The target is a glutaredoxin domain-containing protein from unclassified Candidatus Peregrinibacteria.

Target sequence: MHTCLTMPTFDLYCFPHCVDCEMLKEELRRRKIPFSNHDVSSSAAELTSMKVLTEGIVHFPVLVVDKDTEHIRVAAGLEDAKWLL

Starting minibinder: QLYRSRSYMIEFKSKSGETLYFFINASRTDNNLYVSVIIIDENGETFFERVIEDEESIAKFLKDLVEEMKDEVSEEILEELIKIIKELVKLV

Folding the sequences together gives this model.
């Protein structure tokens, strides 16, 4: 059995005017889950960071749990992201 | 159905071979349409950005897309972008 001894981290990748992105942010805030927001349309580095974790057409929001760990989990699209919460 | 949406990114090549990124959001709440499109390059420079909030604005939106991007992307890519936007508006 795998047991995580630390709190999970949440990194959210968005672009401006993405309604589903704002809905996920509202859900995270409602649940009091801290997260880092990344605007991929204004930072080549943020876009690249997201692209290395995804394939093909990228559905938004992209939520990354435990980024930079061996237990990383990635969900693309609002409904898949909500399952990781 | 009270809310439907699709938000995603695709990439395509400009006439000069540069990679461009097409970000699209289409959503509808109680028949109120919301569409946004952003096109940027690899450095984050904006080539196109528009938001519309009603169906009557779609024709002008597509005309603006063609006019602003006709020198940047092939006609075939423009037709595909238009098709994507029309299909999303129909889906949401």

Every structure and binding effect described here was computed rather than measured.

The first variant made two substitutions in the binder, Y8S and F23Q. Y8, on strand 1, had rested against target I57 and H59, and F23, on strand 2, against target F15, V40 and F60. Predicted affinity fell sharply, and no reliable binding pose emerged. Trading two aromatic rings for polar groups probably removed important nonpolar packing, though their effects could not be separated.

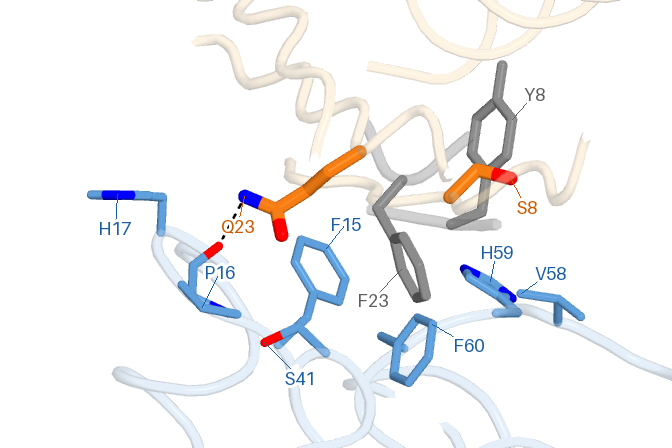
F23Q and Y8S near target F15, H59 and F60, with old side chains in gray, new ones in orange and target residues in blue. These views use one predicted model apiece and draw its polar contacts as dashes; a bond that most other predictions lack is treated as absent in the text.

Again from the starting design, Y8L changed the tyrosine beside target I57 and H59, while G44S replaced a loop glycine that grazed target S41. Afterward, the binder was predicted to hold on more tightly, and it became the running best. L8 kept both of the tyrosine's partners, suggesting that a ring was unnecessary there. S44 packed against target S42 and hydrogen-bonded to the backbone of target S43 and A44. That new foothold may have outweighed hydrogen bonds lost elsewhere, to target D20 and H17.

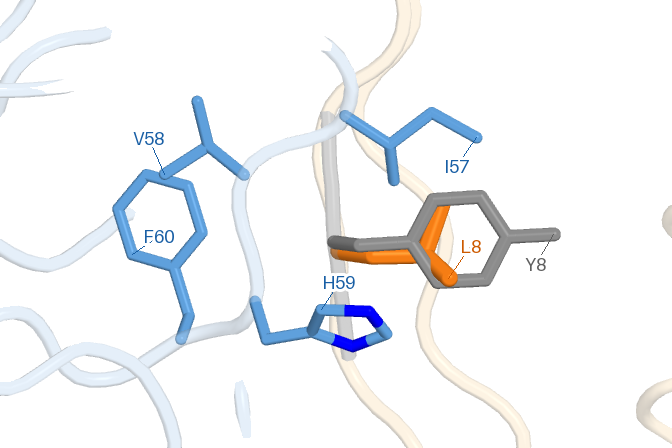
Y8L beside target I57 and H59.

Next came L8D and E11V on strand 1, replacing the leucine against target I57 and H59 and the glutamate that formed a salt bridge with target K51. The pair was computed to be highly unfavorable for binding, leaving no dependable pose. Putting a charge against an isoleucine and removing a salt bridge could each have been costly.

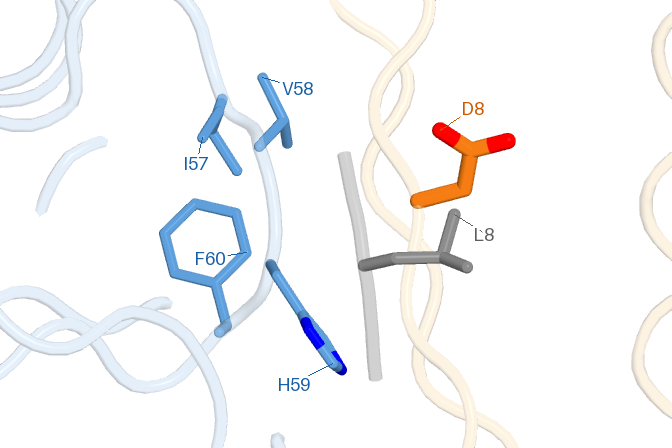
L8D beside target I57 and H59.

N25W and I38Y introduced two aromatic rings. N25, on strand 2, had nestled among target F15, H17, C18 and V19, hydrogen-bonding to the backbone of H17 and V19; I38, on strand 3, had touched target P16. With both introduced, the design became a much weaker predicted binder. Y38 touched target P16 and S41, and W25 reached target D20 but lost both hydrogen bonds. Extra bulk was apparently no replacement for an amide matched to the target's backbone.

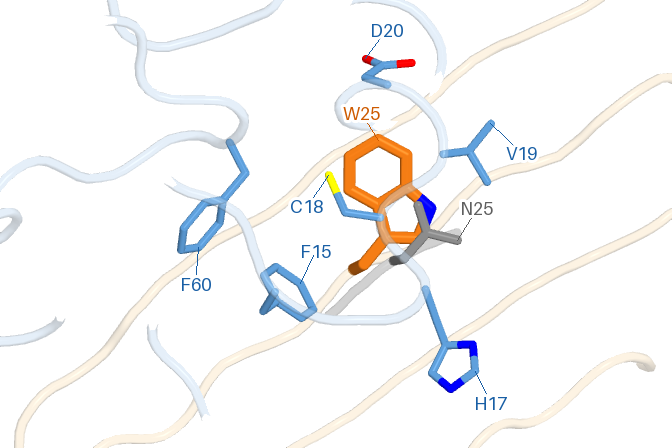
N25W among target F15, H17, C18, V19 and D20.

R6H and S7M changed neighbors on strand 1. R6 had only brushed target D20, while S7 touched target F15 and C18 and shared a backbone hydrogen bond with target F60. The variant lost predicted affinity. H6 made no lasting contact, and M7 extended to target V19 and D20, while binder N25 lost its hold on target C18 and V19. The longer methionine may have crowded the asparagine out.

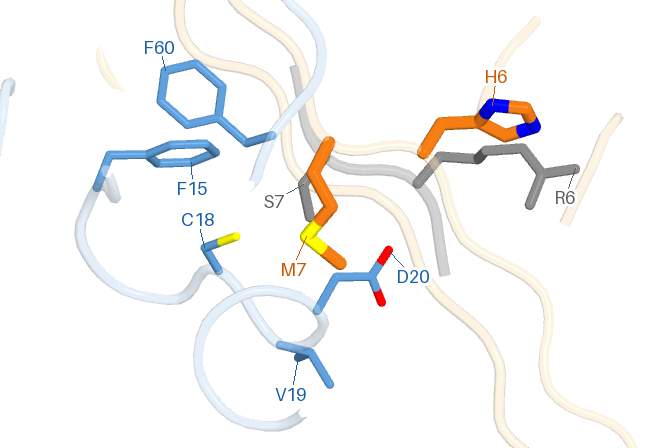
S7M and R6H near target F15, C18, V19 and D20.

I10L altered the strand 1 contact with target I57, and F23Y added a hydroxyl to the ring lying against target F15, V40, S41 and F60. The modelled grip was far looser than that of the running best. With no trustworthy pose, contacts could not show which seemingly mild substitution was responsible.

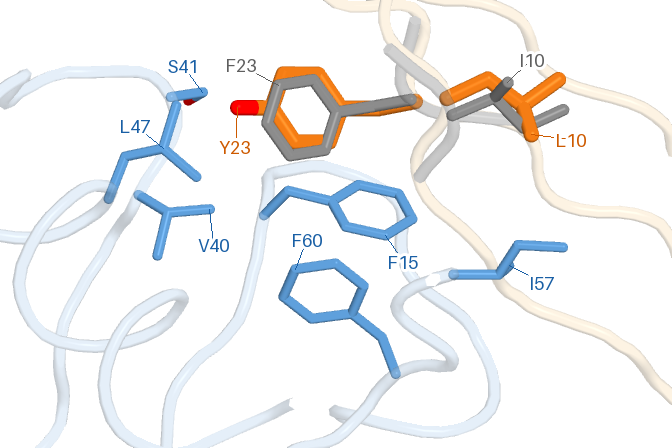
F23Y and I10L near target F15, V40, I57 and F60.

F23Y was then applied to the same ring alongside E42D, at a loop position that skimmed target A44. This combination was also strongly unfavorable for predicted binding and gave no reliable pose. The shared substitution cast suspicion on F23Y: a snug, mostly nonpolar pocket may have offered its hydroxyl neither room nor a partner.

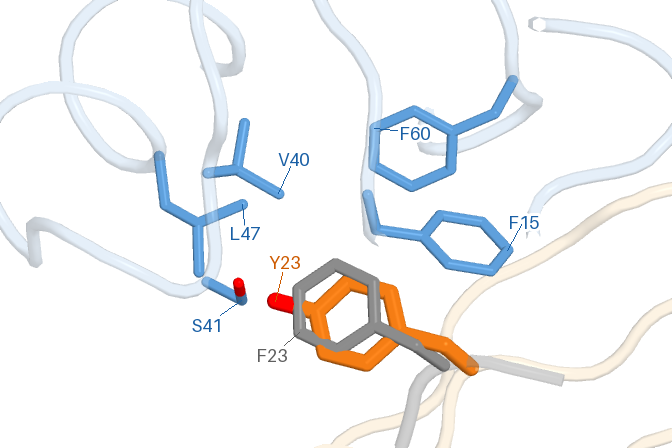
F23Y among target F15, V40, S41 and F60.

N25Q lengthened the amide bonded to the backbone of target H17 and V19, and L91E changed a helix 2 residue with no stable target contact. The resulting binder was predicted to be neither tighter nor weaker, and it was not kept. E91 stayed off the interface, while Q25 preserved the packing and the bond to target V19. Keeping an amide seemed sufficient here.

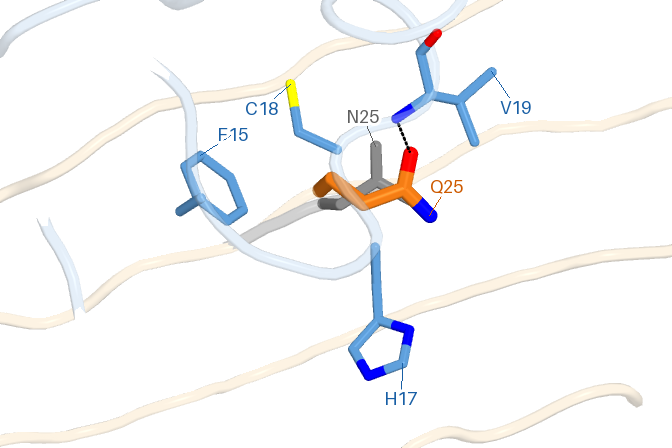
N25Q beside target F15, H17, C18 and V19.

The same N25Q was next paired with S44E, replacing the loop serine that held target S42, S43 and A44. Predicted affinity dropped. E44 hydrogen-bonded to the backbone of target S42 and A44, but Q25 now merely touched target F15 and V19, without backbone bonds. Since N25Q had been tolerated before, S44E or the combination was the likelier cause, perhaps through a shift in how the binder sat.

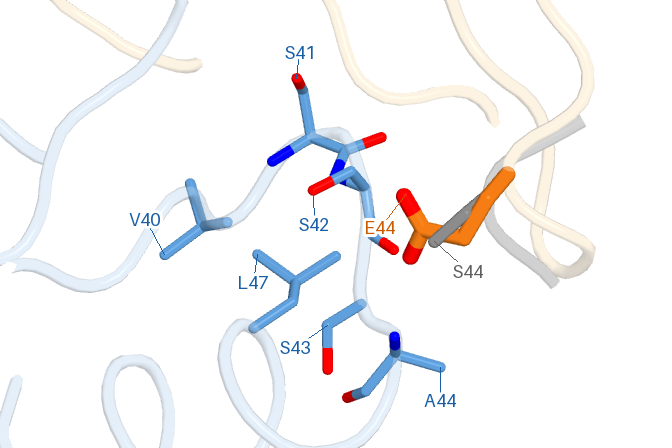
S44E beside target S42, S43 and A44.

N25F and S44G removed both the amide facing target H17 and V19 and the serine facing target S42 to A44. After these substitutions, the binder was expected to hold on far more loosely than the running best. F25 packed without hydrogen bonding, G44 only grazed target S41 and S42, and binder S7 lost its backbone pairing with target F60. Giving up two polar anchors plausibly explained the loss.

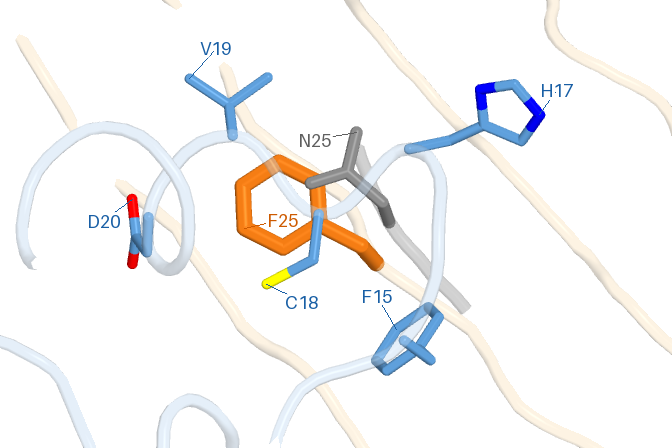
N25F among target F15, H17, C18, V19 and D20.

I24M changed a strand 2 residue in faint contact with target F15, and V51Q a strand 4 residue resting on target H17. Together they were neutral for predicted binding and were not carried forward. M24 remained peripheral and Q51 still met target H17, suggesting that both positions had some latitude.

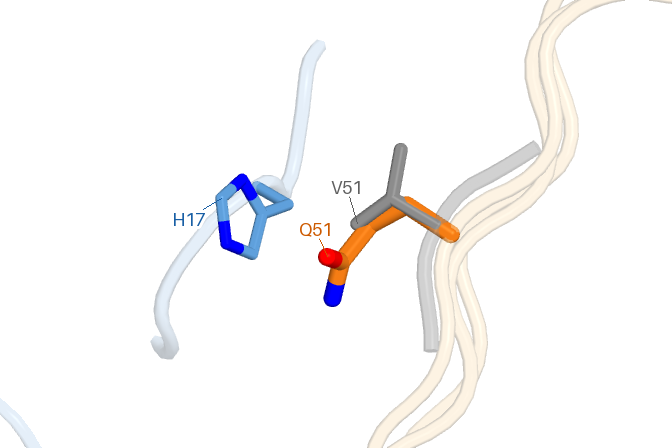
V51Q beside target H17.

S5Y replaced a strand 1 serine hydrogen-bonded to target D20, while F23S removed the ring against target F15, V40, S41 and F60. Once both were in place, the design became a far weaker binder in the prediction, with no credible pose. Serine was probably too small and polar to fill the space the phenylalanine left.

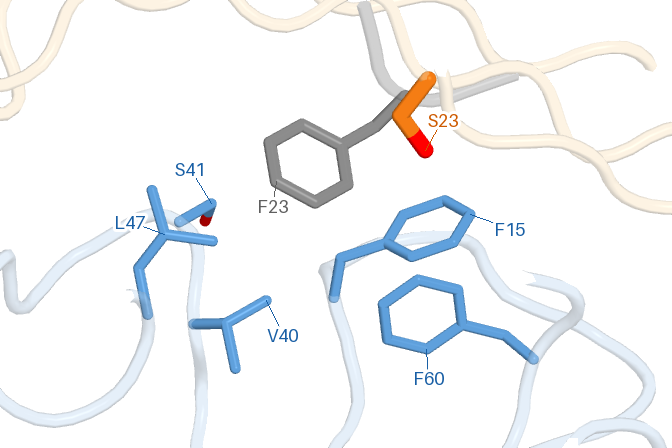
F23S laid onto the earlier design's pose, near target F15, V40 and F60.

S5T and E11Y changed two polar contacts, the hydrogen bond to target D20 and the salt bridge to target K51. The result was a large loss of predicted affinity, and the binder could not be placed with confidence. Both variants lacking E11 had now fared badly, hinting that its charge mattered, although neither changed it alone.

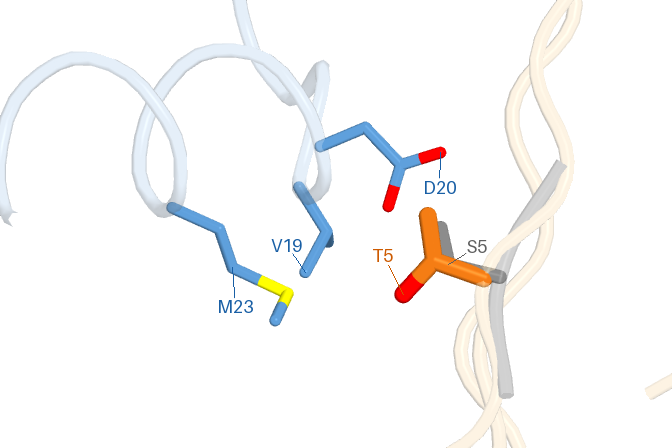
S5T laid onto the earlier design's pose, near target V19, D20 and M23.

I38M and V51T altered the side chains lying on target P16 and H17, respectively. The binder was predicted to hold on about as tightly as the running best, which stayed in place. M38 still reached target P16, while T51 lost steady contact, so packing from position 51 probably contributed little.

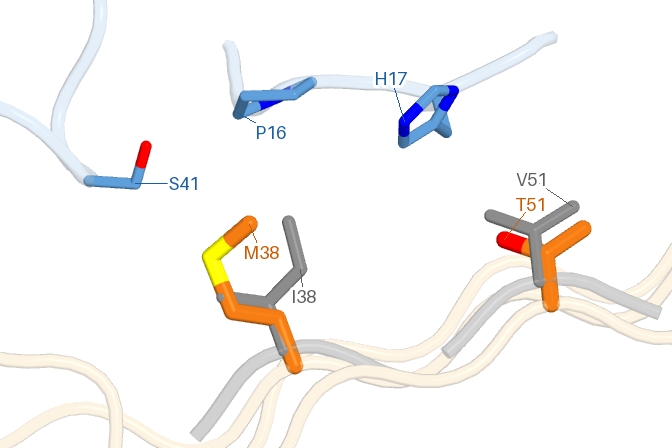
I38M and V51T near target P16, H17 and S41.

Another variant combined S5Y, at the serine bonded to target D20, with M9L. On strand 1, M9 had packed against target M50, V58 and F60 and paired its backbone with V58. The substitutions were unfavorable for computed binding. L9 kept the pairing but no longer reached target M50, Y5 moved to target H59, and binder Y3 lost target V19 and M23. Leucine's shorter reach, tyrosine's bulk or both may have loosened the fit.

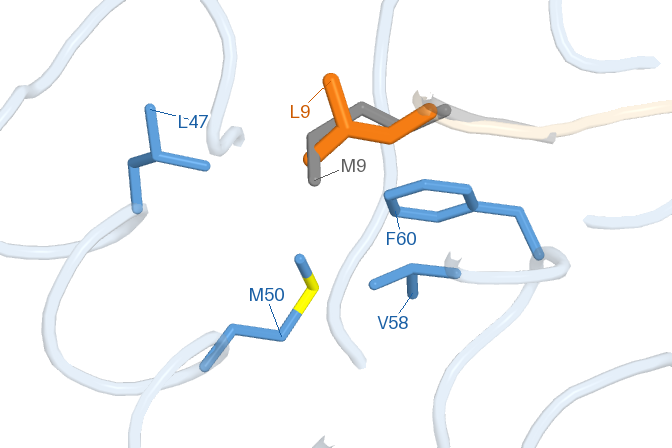
M9L among target L47, M50, V58 and F60.

S7W and S44Q enlarged two serines, one tucked against target F15 and C18, the other bonded to the backbone of target S43 and A44. They made the design a much weaker predicted binder, without a convincing pose. Tryptophan likely could not fit where the binder's backbone approached target F60 so closely.

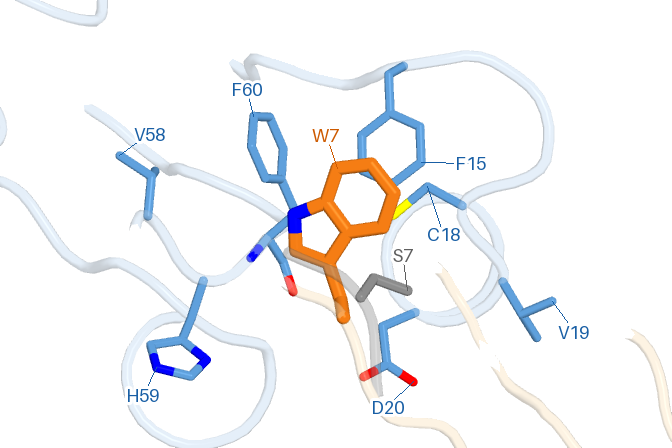
S7W laid onto the earlier design's pose, near target F15, C18 and F60.

S7A removed the hydroxyl from that serine beside target F15 and C18, and E42Q neutralized the loop residue skimming target A44. Predicted affinity rose, making this the running best. A7 kept its contact with target F15 and its backbone bond to target F60, while Q42 remained marginal. Binder Y3 regained a hydrogen bond to target D20, and binder N25 lost one to target H17. A small nonpolar group may have suited this tight spot, though E42Q could also have contributed.

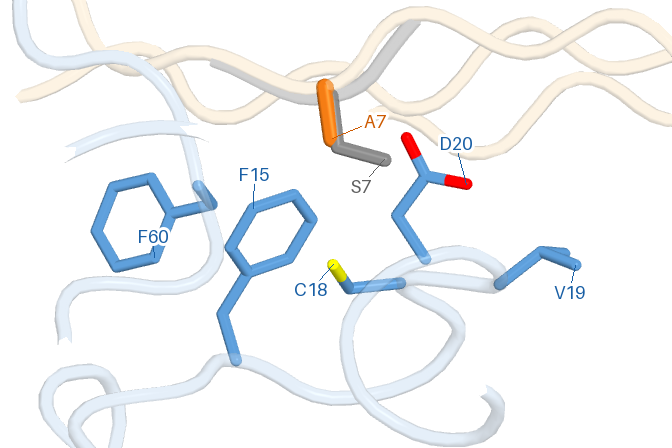
S7A beside target F15, C18 and F60.

On that new background, A7F and S36R replaced the alanine against target F15 and a strand 3 serine against target H17. The predicted hold was far looser than that of the running best, and no reliable pose was found. Crowding was a likely cause, consistent with the other large residues tried at position 7.

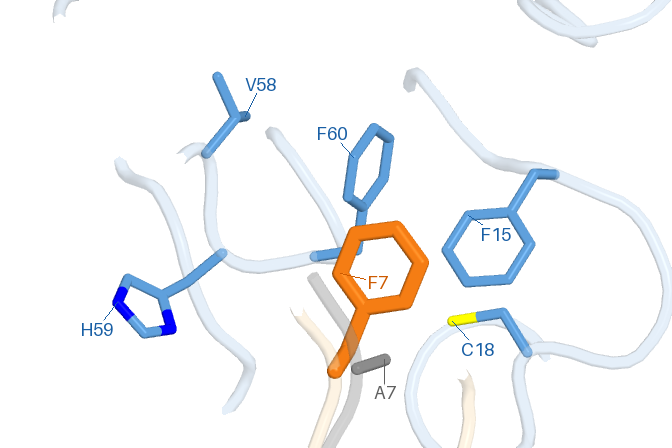
A7F laid onto the earlier design's pose, near target F15, C18 and F60.

S36A and I40T changed two strand 3 residues that touched target H17 and S41, respectively. The pair was favorable for predicted binding and was kept. A36 stayed against target H17, while T40 only brushed target S41. Binder E49 regained a hydrogen bond to target H17, and binder S44 added packing against target S43. Alanine may have let the histidine settle better, but neither substitution was tested alone.

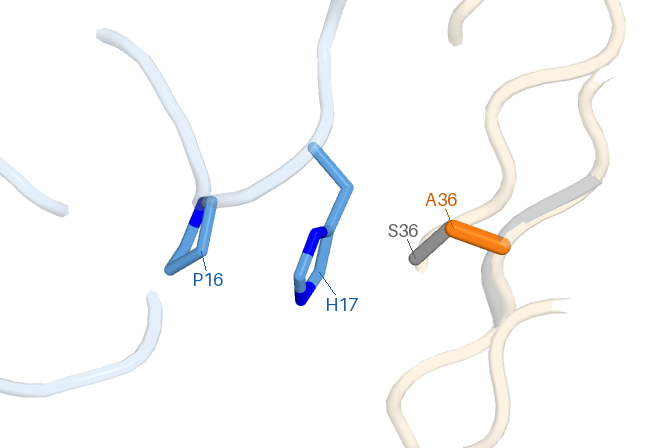
S36A beside target P16 and H17.

That variant was the overall best. It carried S7A, Y8L, S36A, I40T, E42Q and G44S, had a confidently modelled interface, and was predicted to bind far better than the starting design.

Final sequence: QLYRSRALMIEFKSKSGETLYFFINASRTDNNLYVAVIITDQNSETFFERVIEDEESIAKFLKDLVEEMKDEVSEEILEELIKIIKELVKLV

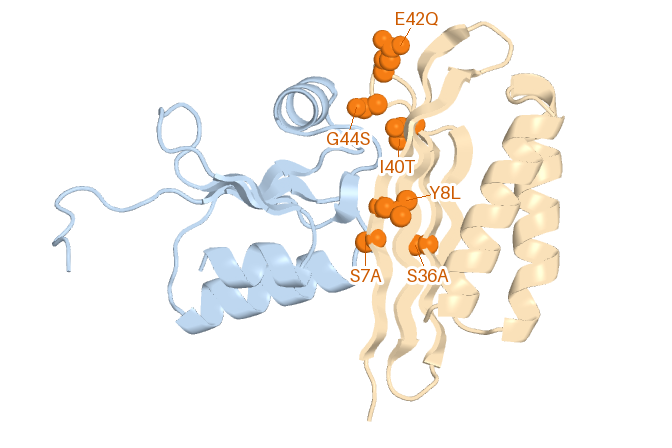
The final complex, with the target in pale blue, the binder in pale orange and side chains that differ from the start as orange spheres.

For this target, the predictions favored a binder strand that paired its backbone with target V58 and F60, supported by closely fitted nonpolar side chains. That meant phenylalanine at binder position 23 against target F15, V40 and F60, methionine at 9 reaching target M50, and leucine at 8 against target I57 and H59. Small residues suited positions 7 and 36, with alanine at both in the best design.

Around that core, the predictions favored three polar anchors: glutamate at 11 for target K51, an amide at 25 for the backbone of target V19, and serine at 44 for the backbone of target S43 and A44. Binder positions 24 and 51 appeared more forgiving. Because substitutions came in pairs, these preferences remain inferences, but the changes to avoid were bulk at 7, a negative charge at 8, aromatic rings at 25, loss of the charge at 11, and any of the replacements tried for F23, even tyrosine.